# Tuning a nanobody against a GIY-YIG nuclease family protein

The target, a GIY-YIG nuclease family protein from Actinomycetes: MTATLPTGPILTVGRLGSLPGAAGRYFHQSLFEAIPWSRRWIFDDADIVTAIYLISDSQDRLRWLGQVNRNDGLPGRLAQHHTSPTKRAVFAKIRILHLADWTPPEAIDTIEGRCADLLQIRQSMRPRVWPSASAWPELVV

The starting nanobody, numbered sequentially along its chain: DVQLQASGGGSVQAGGSLRLSCVASQNISRLLAMGWYRQVPGSQRERVALILLNLIRPAGSVEGRFTISRDNAKNSIYLQMNNLKPEDSAVYYCRATLDGDYWGQGTQVTVSS

Computed backbone of the complex, before any changes:
């Protein structure tokens, strides 16, 4: 990654409200009332292993849209992000789109891509690249 | 600071039920997280159930037998424990997270076969 992170749109109620639909039949829950980045340790016991997550700055501007589907789950992914001084400088809040634990990897990719389309970030947050959502009706709905 | 007082433990036969209560000294509506943990002597505390804002995460080890809930009007969180087994015997602690991490003093649950 470069020394600076792109800045995305403000995560308004309207923008966040469109995201549960992107998960389709794999939707489990959403946690869109933001958790402070300084309190990310509360996820250590939450057993969130499969999710799309959104990290914003203190002004609720999107700074990272990502996925987790790892043995160490969400805590492992957040710890990895925290090793970066560039990310520590701007990451302020976490929001979660929690997916079913059995969600296939290609469906997770497609859901992430659909979220990127709904947030309209493919152009505005370059050089970041998100997966295609073209298979979304077939794999997720 | 948040002070937590856990109660409702006791002795029960296998297959029975208990309801644990945890009363907070402050308004619980602003807590980031609330949970119940248990500990057998010589072991680490383990999560039994967690409320993270609106997300509820029971531990797989309780296999859907336990339900966590809260009553903001009474500043209380609860753990309903059904179909209790001898391996559920432990000291049960409530936990709350606001500006820090706060623990109750615990309540003993003993399940006899």
């Amino acid at each position: 990654m470069t020394a600076t992170l792109p800045t995305g749109p403000i995560l308004t109620v309207g923008r966040l409200g469109s995201l549960p639909g992107a998960a389709g039949r794999y939707f489990h829950q959403s946690l869109f009332e933001a958790i402070p980045w300084s309190r990310r340790w509360i996820f250590d016991d939450a057993d969130i292993v499969t999710a799309i997550y959104l990290i914003s700055d203190s002004q609720d501007r999107l700074r990272w849209l990502g996925q987790v589907n790892r043995n160490d789950g969400l805590p492992g992914r957040l710890a990895q992000h925290h090793t970066s001084p560039t990310k520590r400088a701007v990451f302020a809040k976490i929001r979660i789109l929690h997916l079913a634990d059995w969600t296939p990897p290609e469906a997770i990719d497609t859901i992430e891509g659909r979220c990127a389309d709904l947030l309209q970030i493919r152009q505005s947050m370059r050089p970041r690249v998100w997966p295609s959502a073209s298979a979304w009706p077939e794999l997720v709905v | 600071d948040v002070q937590l007082q856990a109660s409702g433990g006791g002795s029960v036969q296998a297959g029975g039920s208990l309801r644990l209560s945890c009363v907070a000294s402050q308004n619980i509506s602003r807590l980031l997280a609330m949970g119940w943990y248990r500990q057998v002597p010589g072991s680490q505390r383990e999560r039994v159930a967690l409320i993270l804002l609106n997300l509820i995460r029971p531990a797989g080890s309780v296999e859907g037998r336990f339900t966590i809930s809260r009553d903001n009007a009474k500043n209380s969180i609860y753990l309903q424990m059904n179909n209790l087994k001898p391996e559920d015997s432990a000291v049960y602690y409530c936990r709350a997270t606001l500006d820090g991490d706060y623990w109750g003093q615990g309540t003993q649950v003993t399940v006899s076969s």

All structures and binding effects here come from computation, not measurement.

## 1. L55I+L98G

The binder's Leu55, in CDR2, rests against the target's Gln29 and Ile48, while Leu98, in CDR3, hydrogen-bonds through its backbone to the target's Arg39. With L55I+L98G, is the binder predicted to become less sticky?

Yes, less sticky, so the starting design remains the incumbent, the best so far. No reliable binding arrangement emerges, leaving the cause unclear.

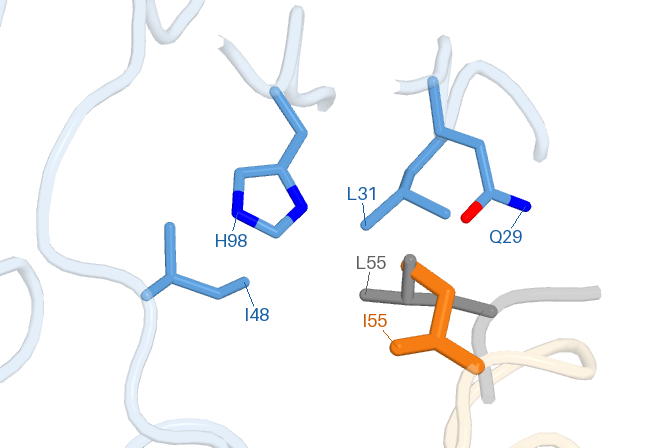
L55I near the target's Gln29, Leu31, Ile48 and His98, with the old side chain gray, the new one orange and target residues blue. Only one of the repeated predictions is pictured each time, with dashes for its possible hydrogen bonds; the text counts only contacts that most of the models share.

## 2. G100E+D101E

In CDR3, Gly100 has no steady partner and Asp101 leans on the target's Trp41. Can G100E+D101E be regarded as beneficial for predicted binding?

Yes, and this design becomes the incumbent. Glu101 keeps the tryptophan contact, Glu100 grazes the same ring, and the binder's Asn54 gains a hydrogen bond to the target's Ser30 backbone. Longer reach may help, though neither replacement can claim the credit.

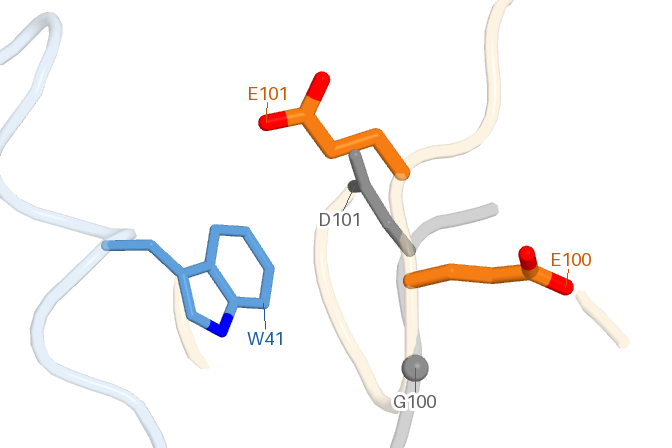
G100E+D101E beside the target's Trp41.

## 3. L50R+I56H

In CDR2, Leu50 touches the target's Ala46, and the Ile56 backbone hydrogen-bonds to the target's Gln29. Any predicted binding penalty from L50R+I56H?

Yes, a large one, and both are dropped. The complex can no longer be placed with confidence. Arginine may crowd a spot that suits leucine, but histidine could also be responsible.

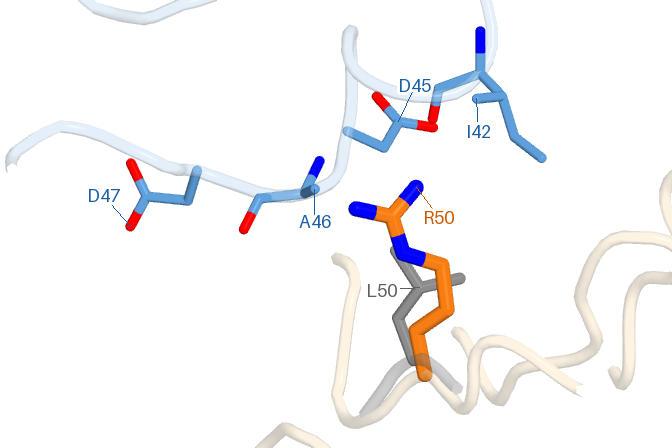
L50R, laid onto the earlier design's pose, near the target's Ile42, Asp45, Ala46 and Asp47.

## 4. L52I

Leu52 of CDR2 nestles against the target's hydrophobic Leu31, Ile42 and Phe43. Does L52I make the binder less sticky in the prediction?

No, much stickier, giving a new incumbent. Ile52 keeps the target's Ile42 and Phe43 and trades Leu31 for Ile35, while the binder's Leu55 picks up Leu31. Branching nearer the backbone probably fits this greasy patch better, even though the binder's Glu101 now sits near the target's like-charged Asp45.

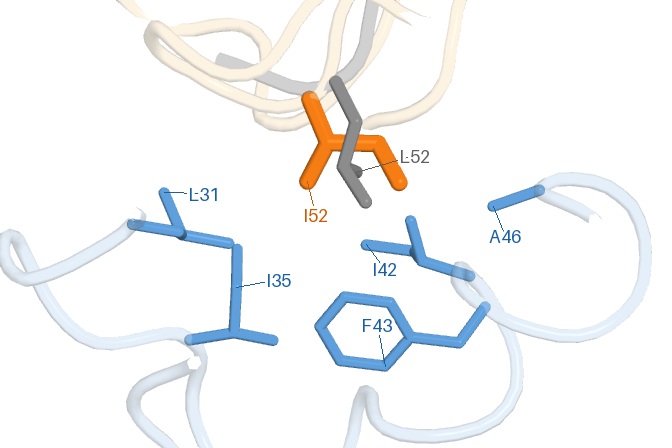
L52I among the target's Leu31, Ile35, Ile42 and Phe43.

## 5. L98G+E101S

The binder's Leu98 bonds through its backbone to the target's Arg39, and Glu101 lies against the target's Trp41, near Asp45. Is L98G+E101S expected to benefit engagement?

No, it is inconsequential, and the incumbent stays. Both new residues only brush the target, but the charge clash disappears and the binder's Asp99 forms a salt bridge with Arg39. Gains and losses may cancel.

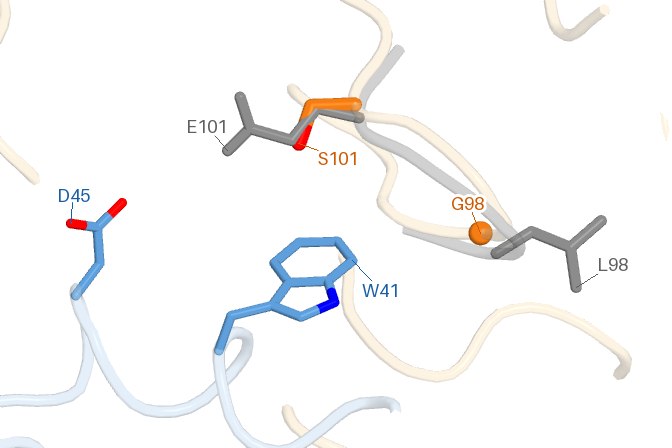
L98G+E101S with the target's Trp41 and Asp45.

## 6. N54S+R57L

In CDR2, Asn54 bonds to the target's Ser30 backbone. Arg57 hydrogen-bonds to the backbone of the target's Ala46 and Asp47, touches its His98 and pairs with its Asp101. Any computed penalty from N54S+R57L?

None; it's a bonus, and both are kept. Ser54 retains the Ser30 bond and adds one to the target's Glu33, while Leu57 touches only Ala46. The binder's Arg47 loses its salt bridge to Asp47, but Leu32 and Leu55 gain contacts and the charge clash at Asp45 goes. Closer seating may outweigh the lost polar bonds.

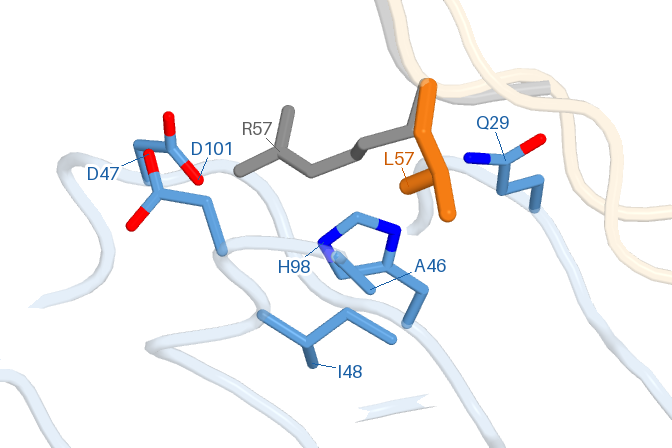
R57L near the target's Ala46, Asp47, His98 and Asp101.

## 7. I52L+T97S

The binder's Ile52 meets the target's Ile35, Ile42 and Phe43, and Thr97, in CDR3, meets its Trp41 and Ile42. With I52L+T97S, does predicted stickiness fall?

Yes, sharply, so the incumbent holds. Both residues keep the same partners, so contacts don't explain it. Design 4 makes the return to leucine the likelier cause.

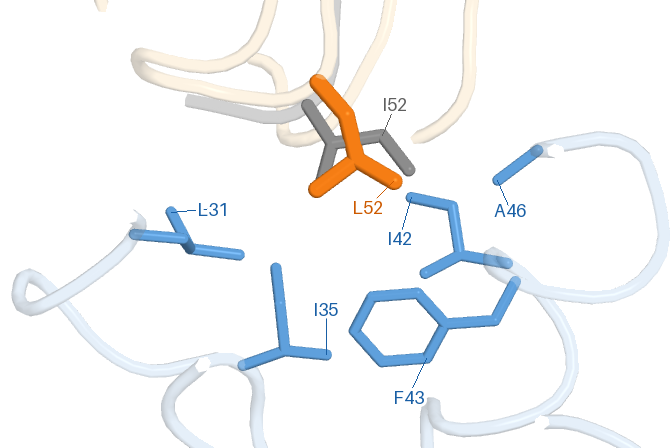
I52L facing the target's Ile35, Ile42 and Phe43.

## 8. T97S+E101T

The binder's Thr97 and Glu101 both lie against the target's Trp41, with Thr97 also reaching Ile42. Can T97S+E101T be considered beneficial in the model?

Yes, and it becomes the incumbent. Ser97 keeps both partners, Thr101 skims Trp41, and the binder's Arg47 regains its salt bridge with the target's Asp47. Shedding negative charge may suit this acidic neighborhood. Serine's presence here further implicates Leu52 in design 7.

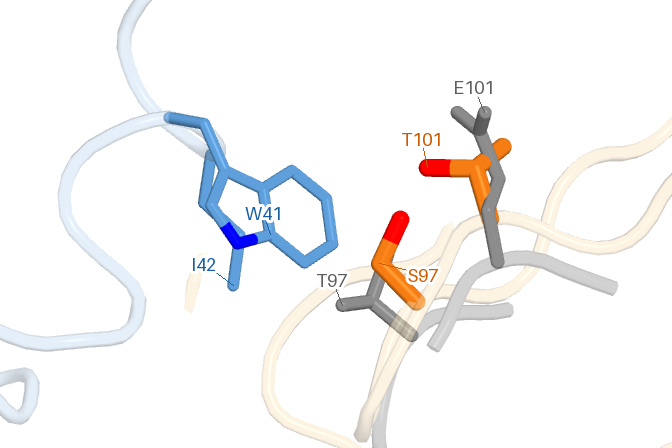
T97S+E101T beside the target's Trp41 and Ile42.

## 9. L32F

Leu32 of CDR1 covers the target's Ile35, Pro36, Arg39 and Ile42. Any predicted penalty from L32F?

None, and no bonus either, so leucine stays. Phenylalanine touches the same residues, suggesting room for a ring but no reward for it.

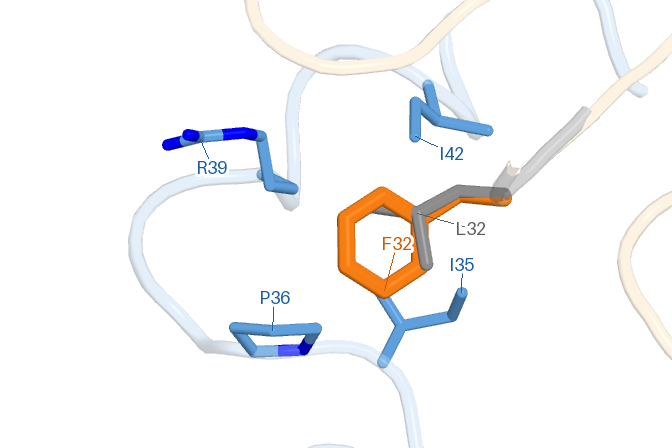
L32F against the target's Ile35, Pro36, Arg39 and Ile42.

## 10. L98I

The binder's Leu98 holds the target's Arg39 through a backbone hydrogen bond. Is the L98I variant computed to be less sticky?

No, about equally sticky, and it is not adopted. The bond survives, presumably because it doesn't involve the side chain.

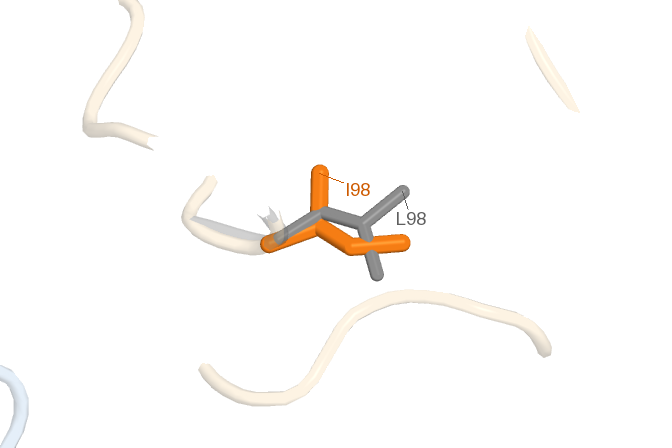
L98I, with no target residue close enough to draw.

## 11. I52W

The binder's Ile52 sits against the target's Ile35, Ile42 and Phe43. Is I52W beneficial for modelled engagement?

No, it is severely detrimental and is discarded. No convincing complex forms. Tryptophan is probably too bulky for a site that distinguishes even isoleucine from leucine.

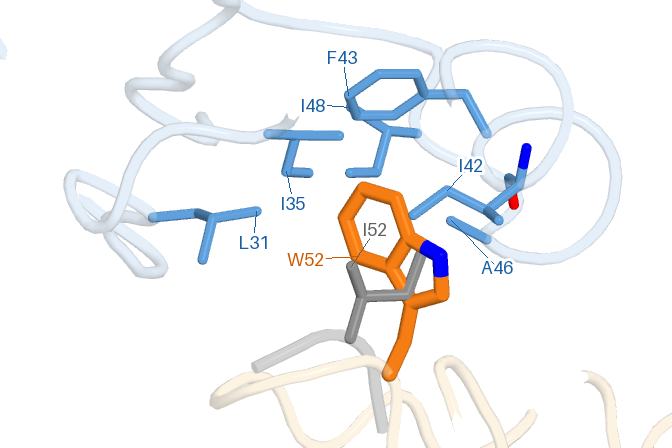
I52W amid the target's Leu31, Ile35, Ile42 and Phe43.

## 12. S54N+L55T

The binder's Ser54 bonds to the target's Ser30 and Glu33, while Leu55 lies along its strand from Gln29 to Leu31. Any expected penalty from S54N+L55T?

Yes, a heavy one; the incumbent stands. Asn54 still bonds to Glu33, but both positions lose Ser30. The binder's Leu53 also leaves Leu31, and the Arg47 salt bridge breaks. CDR2 seems to slip along the strand.

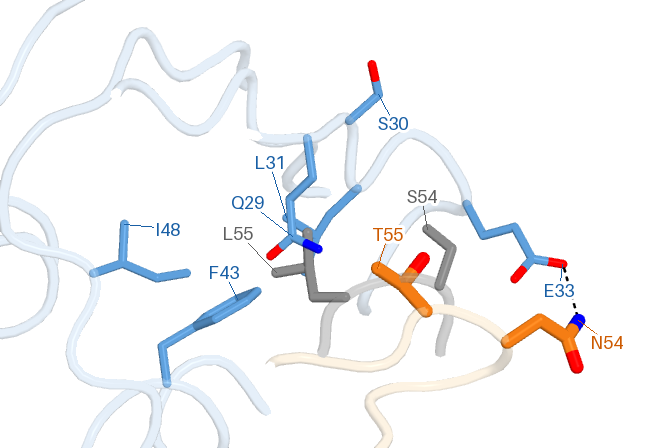
S54N+L55T along the target's Gln29, Ser30, Leu31 and Glu33.

## 13. L55K+I56F

The binder's Leu55 lines that same target strand, and the Ile56 backbone bonds to its Gln29. Does L55K+I56F reduce predicted stickiness?

Yes, greatly, and neither is kept. Lys55 loses Ser30, Phe56 hardly reaches Gln29, and the binder's Ser54 loses its bond to Ser30. The hydrogen bonds along this strand probably depend on well-fitting side chains nearby.

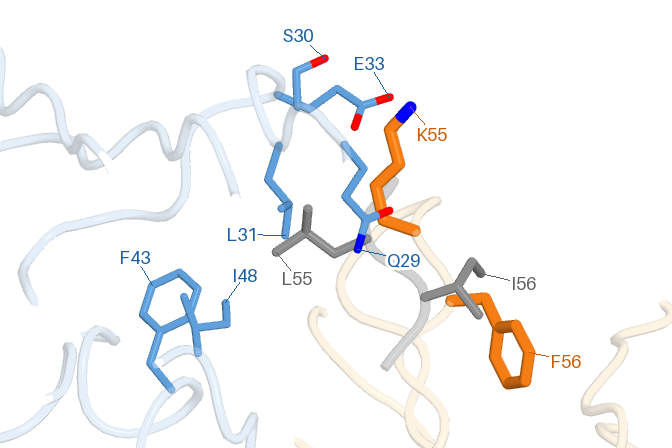
L55K+I56F near the target's Gln29, Ser30 and Leu31.

## 14. L50R+L55F

The binder's Leu50 touches the target's Ala46, and Leu55 spans its Gln29 to Leu31. Can L50R+L55F be called beneficial for computed binding?

No, it is strongly detrimental, leaving the incumbent in place. Yet Arg50 bonds to the target's Ile42 backbone and pairs with Asp45, while Phe55 adds the target's Ile48, Ile96 and His98. These richer contacts don't explain the loss.

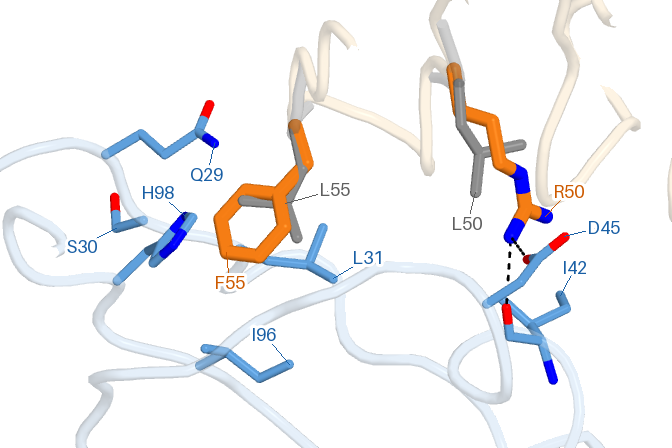
L50R+L55F with the target's Leu31, Ile42, Asp45, Ile96 and His98.

## 15. L57R+L98D

The binder's Leu57 touches the target's Ala46, and the Leu98 backbone bonds to its Arg39. Any modelled penalty from L57R+L98D?

Yes, a penalty, so both leucines stay. Arg57 recovers its old polar network, but Asp98 loses the backbone bond. Although the binder's Asp99 pairs with Arg39, Leu55 leaves the target's Ser30 and Ser97 leaves its Ile42. Salt bridges may not compensate for looser packing.

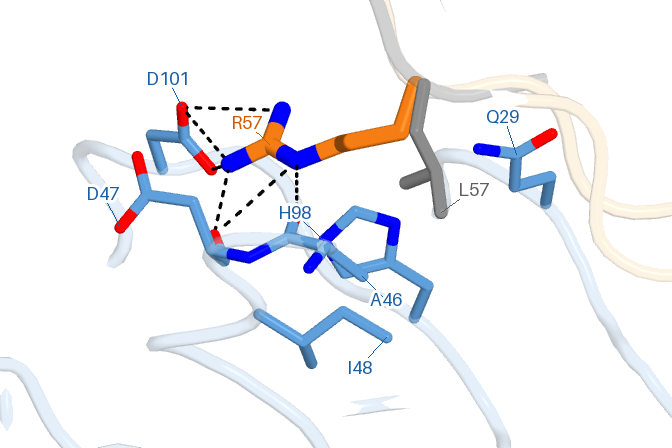
L57R near the target's Ala46, Asp47, His98 and Asp101.

## 16. A33H+L55Y

Ala33 of CDR1 just brushes the target's Ile42, while Leu55 follows the target's strand around Ser30. With A33H+L55Y, is the binder expected to be less sticky?

Yes, far less, and the design is set aside. His33 contacts Ile42 and bonds to the target's Asp45, and Tyr55 bonds to the target's Phe32 backbone. However, the binder's Leu32 loses Ile35 and Ile42, and Leu53 loses Leu31. The added bulk may displace useful hydrophobic contacts.

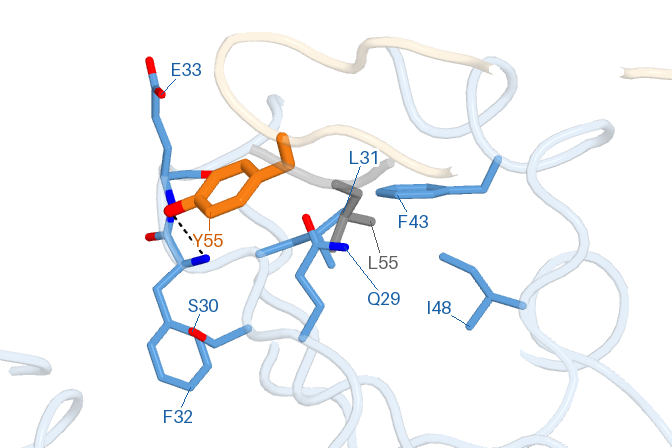
L55Y beside the target's Gln29, Ser30, Leu31 and Phe32.

## 17. L57F+E100N

The binder's Leu57 rests on the target's Ala46, and Glu100 grazes its Trp41. Does L57F+E100N count as beneficial in the prediction?

No, it is highly detrimental, and the incumbent remains. Asn100 still grazes Trp41, and Phe57 adds the target's Ile48 and His98, but the binder's Ser54 and Ile56 lose their bonds to Ser30 and Gln29. The ring may lever CDR2 off the strand, though it is not tested alone.

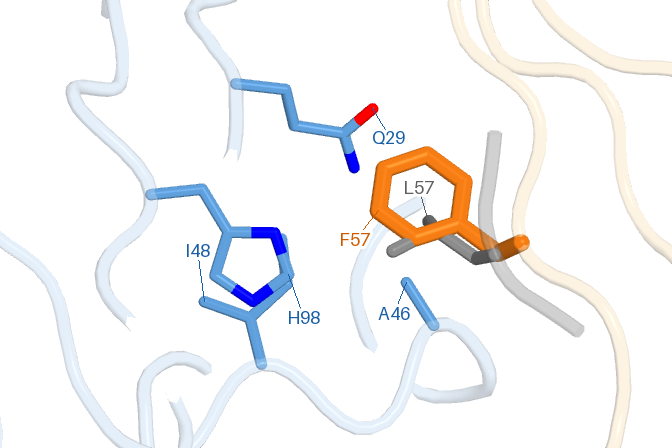
L57F among the target's Gln29, Ala46, Ile48 and His98.

## 18. L55F+S97D

The binder's Leu55 lies along the target's Gln29 to Leu31, and Ser97 touches its Trp41 and Ile42. Any predicted penalty from L55F+S97D?

Yes, a large one, so neither is adopted. Phe55 again broadens its contacts and Asp97 keeps serine's partners. Placing a charge against hydrophobic residues could be costly, but phenylalanine also features in design 14.

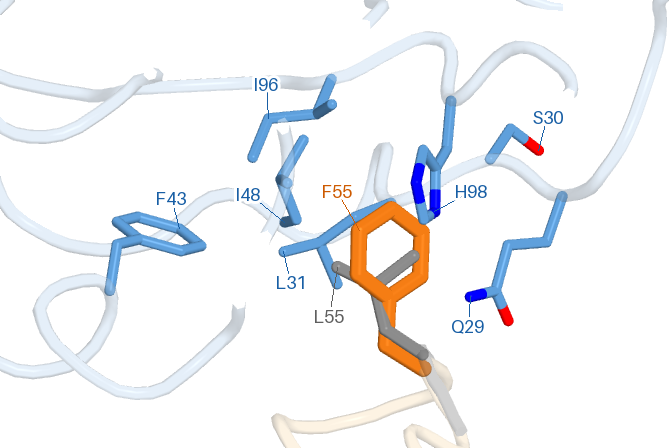
L55F near the target's Gln29, Leu31, Ile48, Ile96 and His98.

## What this target wants

Design 8 is the overall best, carrying L52I+N54S+R57L+T97S+G100E+D101T. It has a confidently modelled interface and far better predicted binding than the start.

Its sequence: DVQLQASGGGSVQAGGSLRLSCVASQNISRLLAMGWYRQVPGSQRERVALIILSLILPAGSVEGRFTISRDNAKNSIYLQMNNLKPEDSAVYYCRASLDETYWGQGTQVTVSS

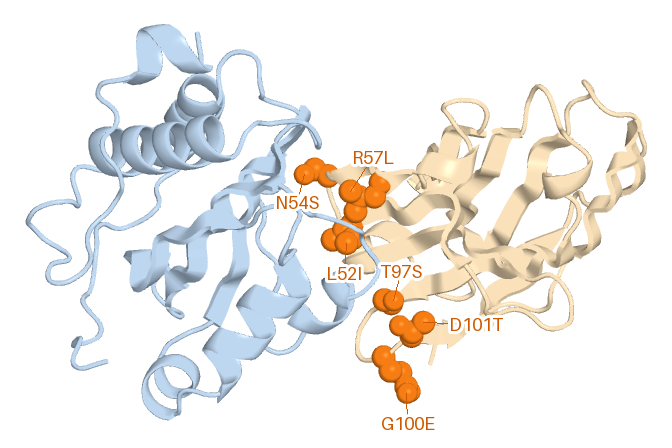
The final complex, with the target pale blue, the binder pale orange and side chains that differ from the start as orange spheres.

The predictions favor medium-sized hydrophobic side chains over the target's Leu31, Ile35, Ile42 and Phe43. Isoleucine at binder position 52 is the clearest preference, flanked by Leu53 and by leucine or phenylalanine at 32.

Along the target's Gln29 to Glu33, they favor the binder's Ser54, Leu55 and Ile56, which combine hydrogen bonds with close packing. Every design replacing Leu55 fares worse, although each carries another replacement too.

The target's acidic loop is met by the nanobody's Tyr37, Arg47 and Arg95 at Asp45 and Asp47, with Leu50 and Leu57 against Ala46. In CDR3, the favored design has small, neutral residues at 97 and 101 near the target's Trp41, and a backbone bond from 98 to its Arg39.

The predictions argue against tryptophan at binder position 52 and, less certainly, against arginine at 50, rings at 55 to 57 and aspartate at 97. Extra contacts repeatedly accompany weaker predicted binding, so preserving the fit of CDR2 looks more useful than enlarging it.